Reading binder edits against an acetyl-CoA carboxylase subunit

The surface this binder covers is a largely nonpolar patch of helices and loops, edged with charged residues, on the target, acetyl-coenzyme A carboxylase carboxyl transferase subunit beta from Pseudomonas fluorescens. The 73-residue minibinder meets it with its third and fourth helices and the loop between them. Every structure and binding effect here comes from calculation, with nothing measured.

Target sequence: MSNWLVDKLIPSIMRSEVKKSSVPEGLWHKCPSCEAVLYRPELEKTLDVCPKCNHHMRIGARARIDIFLDAEGRAELGADLEPVDRLKFRDGKKYKDRLTAAQKQTGEKDALISMSGTLLGMPVVVSAFEFSFMGGSMGAIVGERFVRAANYALEKRCPMICFSASGGARMQEALISLMQMAKTSAVLARLREEGIPFISVLTDPVYGGVSASLAMLGDVIVAEPKALVGFAGPRVIEQTVREKLPEGFQRSEFLLEHGAIDMIISRQELRPRLGNLLAQLMGLPTPEFVAAPVEPIVVPPAPANL

Starting binder sequence: MDLEEIIMRNPELRRVYEEVAPEFSRRPDDDGMSRRLYRAFRFLLLFLKYGSIDPEEAIFFFRFIRELLRESS

Computed backbone of the complex, before any changes:
Amino acid sequence: MSNWLVDKLIPSIMRSEVKKSSVPEGLWHKCPSCEAVLYRPELEKTLDVCPKCNHHMRIGARARIDIFLDAEGRAELGADLEPVDRLKFRDGKKYKDRLTAAQKQTGEKDALISMSGTLLGMPVVVSAFEFSFMGGSMGAIVGERFVRAANYALEKRCPMICFSASGGARMQEALISLMQMAKTSAVLARLREEGIPFISVLTDPVYGGVSASLAMLGDVIVAEPKALVGFAGPRVIEQTVREKLPEGFQRSEFLLEHGAIDMIISRQELRPRLGNLLAQLMGLPTPEFVAAPVEPIVVPPAPANL
Amino acid sequence: MDLEEIIMRNPELRRVYEEVAPEFSRRPDDDGMSRRLYRAFRFLLLFLKYGSIDPEEAIFFFRFIRELLRESS
């Protein structure tokens, strides 16, 4: 029997190359969208959103949680879970070697981080995909950490939020990866039965089985501006269908226009906007959000030779 | 190409579509999992229309949705 789904969905998504920035590290970054040379402290103040063109740069799962959750009272769920190379998979490299490299590169044991905590004082649980870990691919540990976050939400009767950034199913775990679609969908059904909100936040990118499962199963689906959500990238699609796609196809704005998602919220506004939304969904008073004072940053002249 | 035309040209896709699509109108309004699966179903239809997924991929995900609907009832 052909493993059509593994061959078509998983490898093509995982094979997609992400353009790597050539901007030197340190005090200066080059925006991959508008090519502006950006001063690092200014960029940090905007949460890695380009102040010139509003391009949302990819950030790691822990940075995303740090932006979103209140600083105190956090607890990581399922942190000691580690992936196991059950199939001894090999696609030019052993799965164990790919895992070791990803763990070293990211400092994470797998591609999803789950934490309990509070959002503007409201108890919540969050999960965030780490795209740098094998493309944020969904394997058994990702599925289990998601389920443990959902079970925490059930036990504590608090909202769950998931920040998705994933190339889809993890090929090296084969059918086990696809089973995670069913496992995560089942626990979300239980959240719904108990009246517990699940908010899906789409970030760049969300592909494959994640798009067809947990990412689209939010009670409310929010996306960052211009987040890419689909099964294959626009360039691959255009080569396959030999037709030009509509402008912005698979971007969050296109999805909003077609009713596939509910709203687009910039990264800087996400914390107060979701705090307000969740308070309304839980029947709680609107939380007070006090923005940090914005001190002007003196930007030195950019280096002439970047 | 029109979405209806894409579905009608593939007999297996048509059969699975005709198994799944009516289930959403047969479900009560308070079936929250059915509503979320309907959103995912509409997403797949949108992607099928523009070629982001092909008929074989659509067949798989429609079957996945069908099984989730059966388990949620």
């Amino acid at each position: 029997m052909s493993n059509w789904l593994v061959d078509k969905l998983i490898p093509s998504i995982m094979r997609s190359e992400v353009k790597k920035s050539s901007v030197p590290e340190g005090l200066w970054h080059k925006c991959p969208s508008c090519e502006a040379v950006l001063y690092r402290p200014e960029l940090e103040k905007t949460l890695d959103v380009c102040p010139k063109c509003n391009h949302h740069m990819r950030i790691g799962a822990r940075a995303r949680i740090d932006i979103f959750l209140d600083a105190e009272g956090r607890a990581e769920l399922g942190a000691d879970l580690e992936p196991v190379d059950r199939l001894k998979f090999r696609d030019g490299k052993k799965y164990k070697d790919r895992l070791t490299a990803a763990q070293k590169q990211t400092g994470e044991k797998d591609a999803l981080i789950s934490m309990s905590g509070t959002l503007l004082g409201m108890p919540v649980v969050v999960s965030a995909f780490e795209f740098s870990f094998m493309g944020g691919s969904m394997g058994a540990i990702v599925g289990e950490r998601f389920v443990r976050a959902a079970n925490y939400a059930l036990e504590k009767r608090c909202p769950m939020i998931c920040f998705s950034a994933s190339g889809g199913a993890r090929m090296q775990e084969a059918l086990i990866s696809l089973m995670q679609m069913a496992k995560t969908s089942a626990v979300l059904a239980r959240l719904r039965e108990e009246g517990i909100p699940f908010i899906s936040v789409l970030t760049d990118p969300v592909y494959g089985g994640v798009s067809a499962s947990l990412a689209m199963l939010g009670d409310v689906i929010v996306a960052e501006p211009k987040a890419l959500v689909g099964f294959a990238g626009p360039r691959v699609i255009e080569q396959t269908v030999r037709e030009k796609l509509p402008e912005g196809f698979q971007r969050s704005e296109f999805l909003l226009e077609h009713g596939a998602i509910d709203m687009i919220i910039s990264r800087q506004e996400l914390r107060p906007r979701l705090g307000n939304l969740l308070a309304q969904l839980m029947g709680l008073p609107t939380p007070e959000f006090v923005a940090a004072p914005v001190e002007p940053i003196v930007v030195p002249p950019a280096p002439a030779n970047l | 190409m029109d979405l209806e035309e894409i579905i009608m040209r593939n007999p297996e896709l048509r059969r699975v579509y005709e198994e799944v699509a009516p289930e959403f109108s047969r479900r009560p309004d308070d079936d929250g999992m059915s509503r979320r699966l309907y959103r995912a179903f509409r997403f797949l239809l949108l992607f099928l229309k523009y070629g982001s997924i092909d008929p074989e991929e659509a067949i798989f995900f429609f079957r996945f949705i069908r099984e989730l609907l059966r388990e949620s009832s």

Each step edits the working design, the best binder so far, and is judged against it. All edits are to the binder.

1. Does combining p.Leu46Lys with p.Glu56Ser improve binding, or is it a liability? It's predicted to be a major liability. Leu46, in helix 3, rests against target Phe254 and His258, while Glu56, in helix 4, hydrogen-bonds to target Trp4. The variant cannot be placed reliably on the target. A charge beside those rings or the loss of the hydrogen bond could be responsible, and this pair cannot tell us which. The starting binder remains the working design.

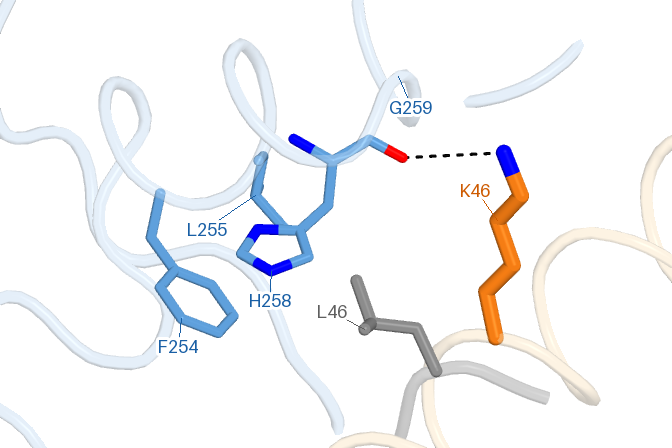
The p.Leu46Lys site with target Phe254, Leu255 and His258, showing the old side chain in gray, the new in orange and the target's residues in blue. In every panel, a dashed line is a polar contact in that particular model; the description keeps to bonds found in a majority of the models.

2. Should I expect p.Glu56Phe to boost binding? No, expect a decline. Glu56 both lies against target Trp4 and hydrogen-bonds to it, and a phenylalanine side chain cannot make that bond. The lost polar contact may matter, but the modelled placement is again too uncertain to show what the new ring does. Glu56 stays.

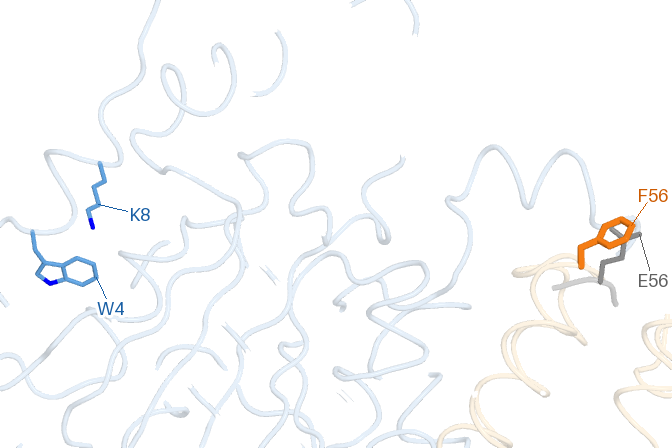
The p.Glu56Phe site with target Trp4 and Lys8.

3. Would the p.Ala40Leu variant be a stronger or a weaker candidate for binding the target? Much stronger, the prediction suggests. Ala40, in helix 3, only grazes target Met216, whereas leucine reaches Ala212, Met216 and Leu217. It probably fills a nonpolar space that alanine leaves open. Other binder residues gain contacts too: Arg39 with target Met216, Phe43 with Phe231, and Phe64 with Ser213. Leu40 joins the working design.

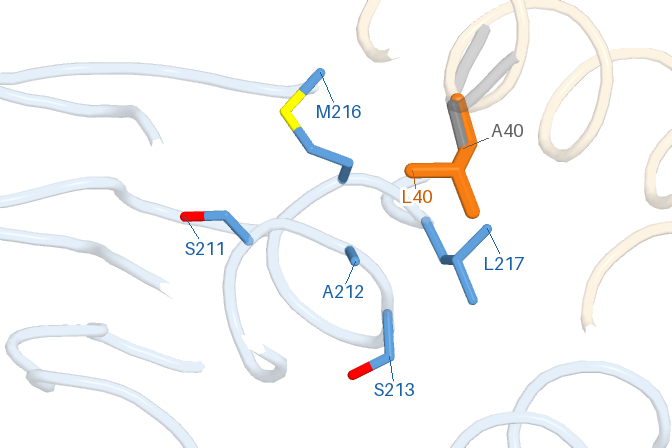
The p.Ala40Leu site with target Ala212, Met216 and Leu217.

4. Does p.Phe61Leu improve binding to the target? No, it's predicted to be roughly neutral. Phe61, in helix 4, touches target Met181, Ala212 and Phe231, and the smaller leucine gives up Met181. Binder Glu57 now meets target Phe231, while binder Phe43 and Leu44 lose touch with it. A nonpolar side chain without a ring appears adequate here, but offers no advantage, so Phe61 stays.

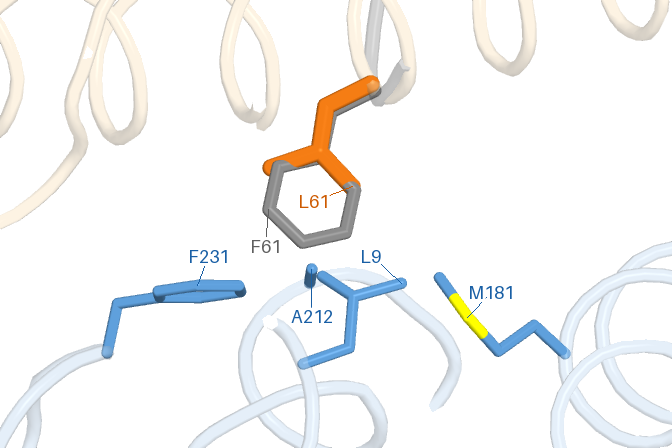
The p.Phe61Leu site with target Met181, Ala212 and Phe231.

5. Is p.Leu46Trp a help to binding, or a liability? It's a serious liability in the model. Leucine lies against both Phe254 and His258 of the target, but tryptophan keeps only His258. Its broad, rigid ring presumably cannot settle where leucine does, so a larger side chain ends up with less contact. This single edit shows that position 46 is sensitive in its own right, and Leu46 is retained.

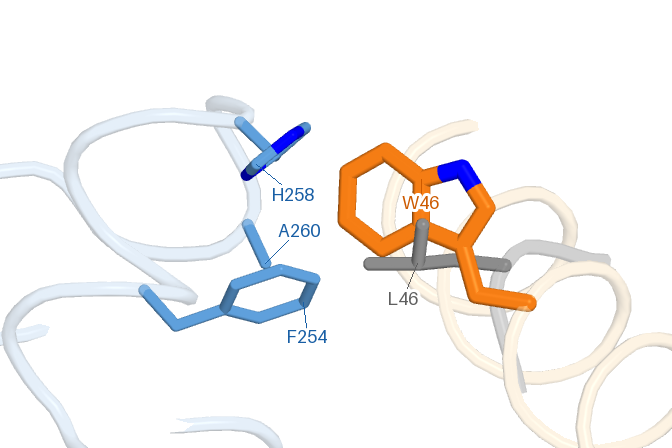
The p.Leu46Trp site with target Phe254, His258 and Ala260.

6. Should I expect p.Phe61Tyr to boost binding? Yes, a boost is predicted. Tyrosine keeps the same target partners as phenylalanine: Met181, Ala212 and Phe231. It preserves the ring and adds a hydroxyl group, but no new hydrogen bond is evident, so the contacts leave the gain unexplained. Tyr61 is carried forward alongside Leu40.

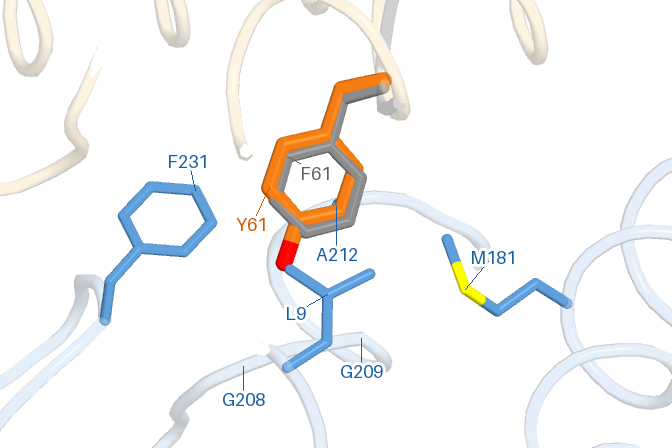
The p.Phe61Tyr site with target Met181, Gly208, Gly209, Ala212 and Phe231.

7. Would a variant with p.Leu40Gly and p.Phe60Ile be a stronger or a weaker candidate? Far weaker, by prediction. Glycine gives up leucine's hold on target Ala212 and Leu217 and only brushes Met216. In helix 4, Phe60 lies on target Leu178 and Met181 in the working design, while isoleucine finds no lasting partner. New hydrogen bonds, from binder Arg42 to the target's His258 backbone and from binder Ser52 to Gln250, do not compensate. Both edits remove nonpolar contact, and glycine may also loosen the helix, so neither can be singled out. Both are dropped.

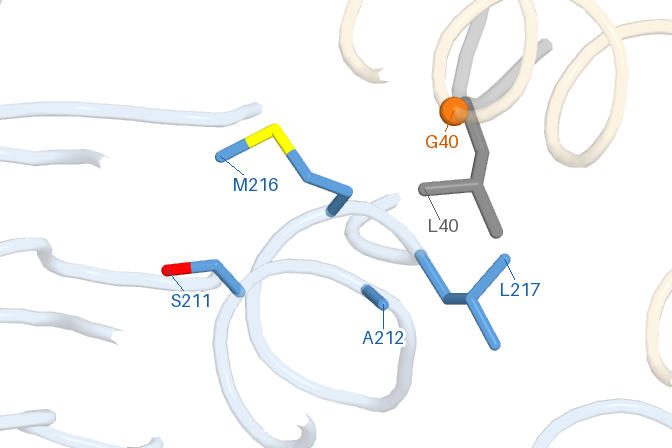
The p.Leu40Gly site with target Ala212, Met216 and Leu217.

8. Does p.Phe64Leu improve binding to the target? No, the computed effect is about neutral. Phe64, in helix 4, covers target Met181, Ala182 and Ser213, and leucine lets go of Ser213 alone. This suggests that covering the nonpolar residues matters more than having a ring. The working design keeps Phe64.

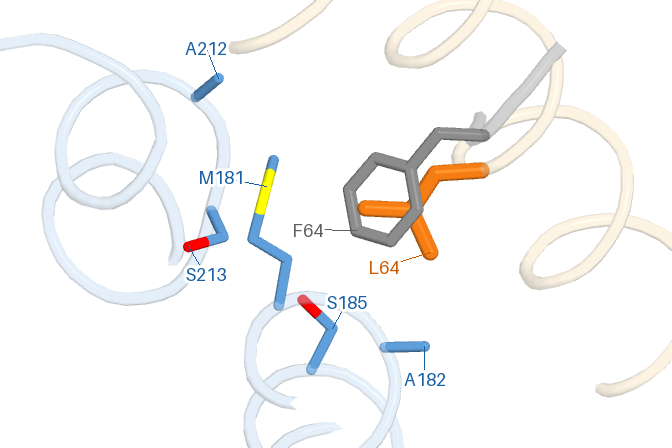
The p.Phe64Leu site with target Met181, Ala182 and Ser213.

9. Does p.Tyr50Leu improve binding, or is it a liability? It's a predicted liability. Tyr50, toward the end of helix 3, spreads across target Leu245, Pro246 and Phe249. Leucine keeps Phe249 and picks up Phe254, but no longer reaches Leu245 or Pro246, and binder Phe43 loses target Val229. The long, flat tyrosine seems better suited to spanning this target loop, and it stays.

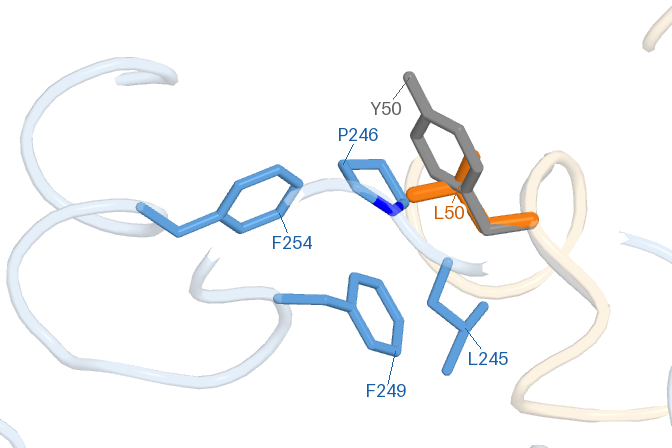
The p.Tyr50Leu site with target Leu245, Pro246, Phe249 and Phe254.

10. Should I expect p.Leu44Ile to boost binding? No, expect essentially no change. Leu44, in helix 3, sits against target Phe231, which isoleucine only skims. The looser contact may cost little because binder Phe47, Ile53 and Tyr61 also surround that ring. Leu44 remains.

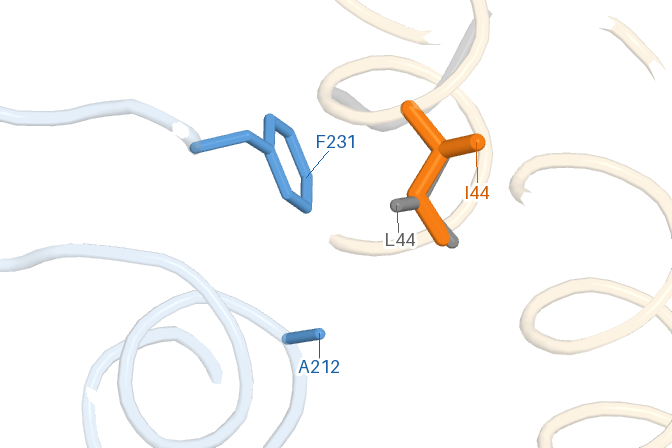
The p.Leu44Ile site with target Ala212 and Phe231.

11. Would pairing p.Leu40Ile with p.Leu46Gln make a stronger or a weaker candidate? A much weaker one, the modelling indicates. Ile40 keeps target Ala212, Met216 and Leu217 and adds Phe231. The polar Gln46 makes only glancing contact with target Phe249, Phe254 and His258. Elsewhere, binder Arg39, Phe43 and Phe47 each lose some packing, and binder Arg35 comes close to the like charge of target Arg192. Step 5 makes position 46 a plausible culprit, but isoleucine at 40 is never tested alone and may contribute. Neither edit is kept.

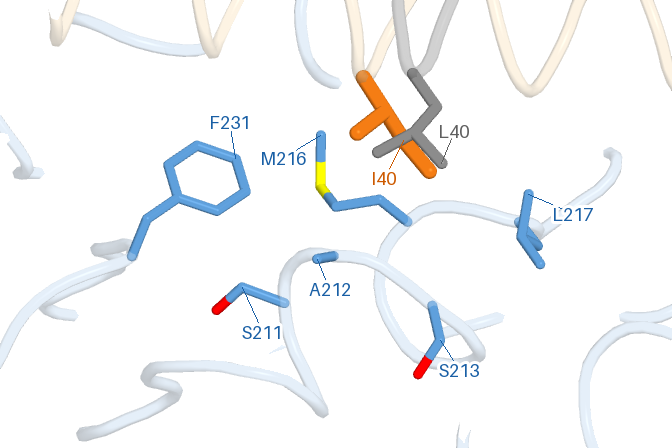
The p.Leu40Ile site with target Ala212, Met216, Leu217 and Phe231.

12. Does p.Ser52Met improve binding to the target? No, it comes out roughly neutral in the prediction. Ser52, in the loop between helices 3 and 4, touches target Phe249, and the longer methionine reaches Phe231 as well. An added nonpolar contact evidently need not bring a gain, perhaps because ordering a flexible side chain carries its own cost. Ser52 stays.

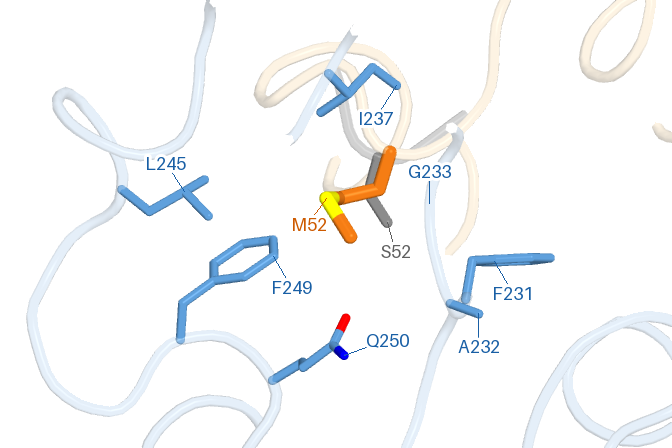
The p.Ser52Met site with target Phe231, Ile237 and Phe249.

13. Is p.Phe64Met an improvement to binding, or a liability? Neither; it's modelled as about neutral. Like leucine in step 8, methionine holds target Met181 and Ala182 and releases Ser213. Binder Leu44 also gains contact with target Ala212. Position 64 appears to accept sizeable nonpolar side chains of quite different shapes, and Phe64 is left in place.

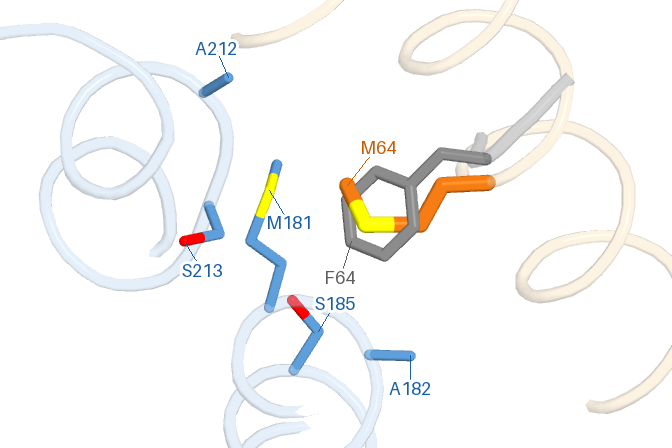
The p.Phe64Met site with target Met181, Ala182 and Ser213.

14. Should I expect p.Met33Phe together with p.Arg36Lys to boost binding? Yes, the prediction points to a boost. Both sit in helix 3. Met33 touches target Ala189 and Leu217, whereas phenylalanine lies across Leu188, Ala189 and Arg192. Lys36 preserves arginine's salt bridge to target Asp219, and its hydrogen bond goes to the backbone of Leu217 instead of Gly218. It also avoids arginine's close approach to the positive target Arg192. Better packing, less repulsion or both could explain the gain, which comes even though binder Arg39 loses target Met216. Both edits enter the working design.

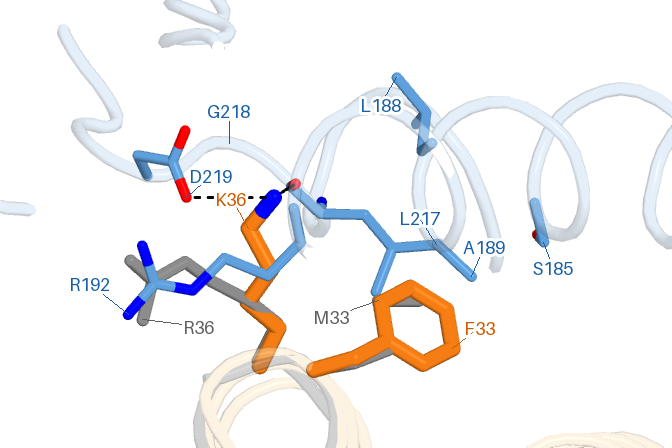
The p.Met33Phe and p.Arg36Lys sites with target Leu188, Ala189, Arg192, Leu217 and Asp219.

15. Would a variant with p.Tyr38Asp and p.Leu68Gln be a stronger or a weaker candidate? It is predicted to be far weaker. Position 38, in helix 3, has no consistent target contact as either tyrosine or aspartate. In helix 4, Leu68 rests on target Ser185, while glutamine touches Ala182 instead. That small shift hardly explains so large a decline. Aspartate favors helices poorly and might disturb the binder's own fold, but the two effects cannot be separated. Both edits are set aside.

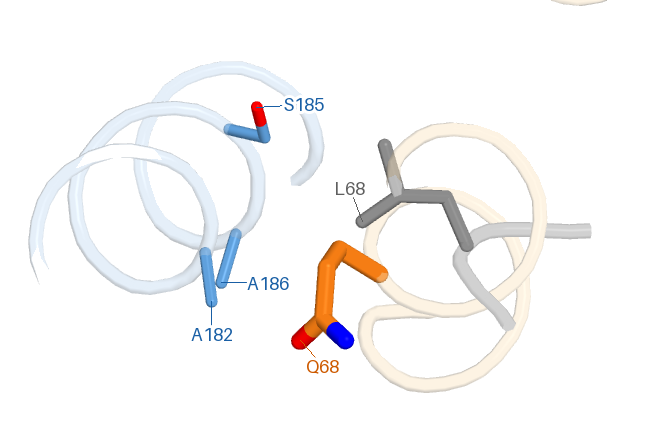
The p.Leu68Gln site with target Ala182, Ser185 and Ala186.

16. Does p.Glu67Ser improve binding to the target? No, predicted binding stays about level. Neither glutamate nor serine at this helix 4 position makes a persistent contact with the target, which is consistent with the charge being dispensable. Glu67 is kept.

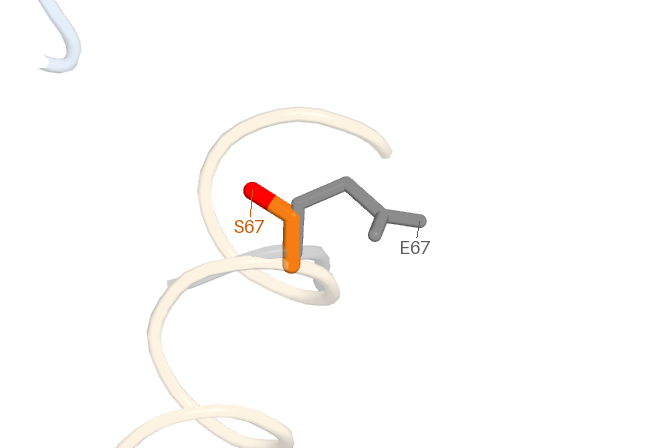
The p.Glu67Ser site, with no target residue near enough to draw.

The best design overall is the working design from step 14, carrying p.Met33Phe, p.Arg36Lys, p.Ala40Leu and p.Phe61Tyr. It is predicted to bind far better than the starting binder, and its interface is modelled with confidence.

Final binder sequence: MDLEEIIMRNPELRRVYEEVAPEFSRRPDDDGFSRKLYRLFRFLLLFLKYGSIDPEEAIFYFRFIRELLRESS

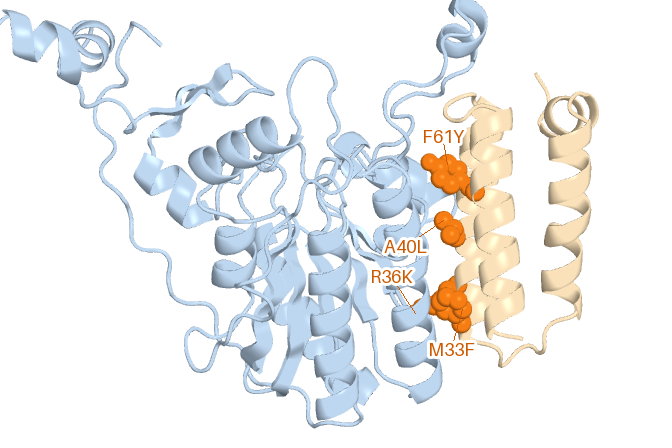
The whole final complex, with the target in pale blue, the binder in pale orange and the side chains that differ from the start as orange spheres.

For this target, the predictions favor a well-fitted nonpolar face on binder helix 3. They favor leucine at 40, against target Ala212, Met216 and Leu217; leucine at 46, against Phe254 and His258; and tyrosine at 50, across Leu245, Pro246 and Phe249. Binder Phe43 and Phe47 add aromatic packing around target Phe231, though neither is tested by an edit.

On helix 4, the predictions prefer tyrosine at 61 to phenylalanine and accept phenylalanine, leucine or methionine at 64, over target Met181 and Ala182. Around the edges they favor Phe33 and Lys36 as a pair, giving a ring beside target Arg192 and a positive charge at Asp219. Binder Arg39 and Asp54, also unedited, form salt bridges with target Asp262 and Arg235. Positions 44, 52 and 67 tolerate the substitutions tried.

The predictions argue against alanine at 40, tryptophan at 46, leucine at 50 and phenylalanine at 56. Glycine at 40, lysine or glutamine at 46, isoleucine at 60, aspartate at 38 and glutamine at 68 also warrant caution, although each appears only in a paired edit, as do Ile40 and Ser56. Overall, the predictions favor side chains shaped to the space available over bulk alone.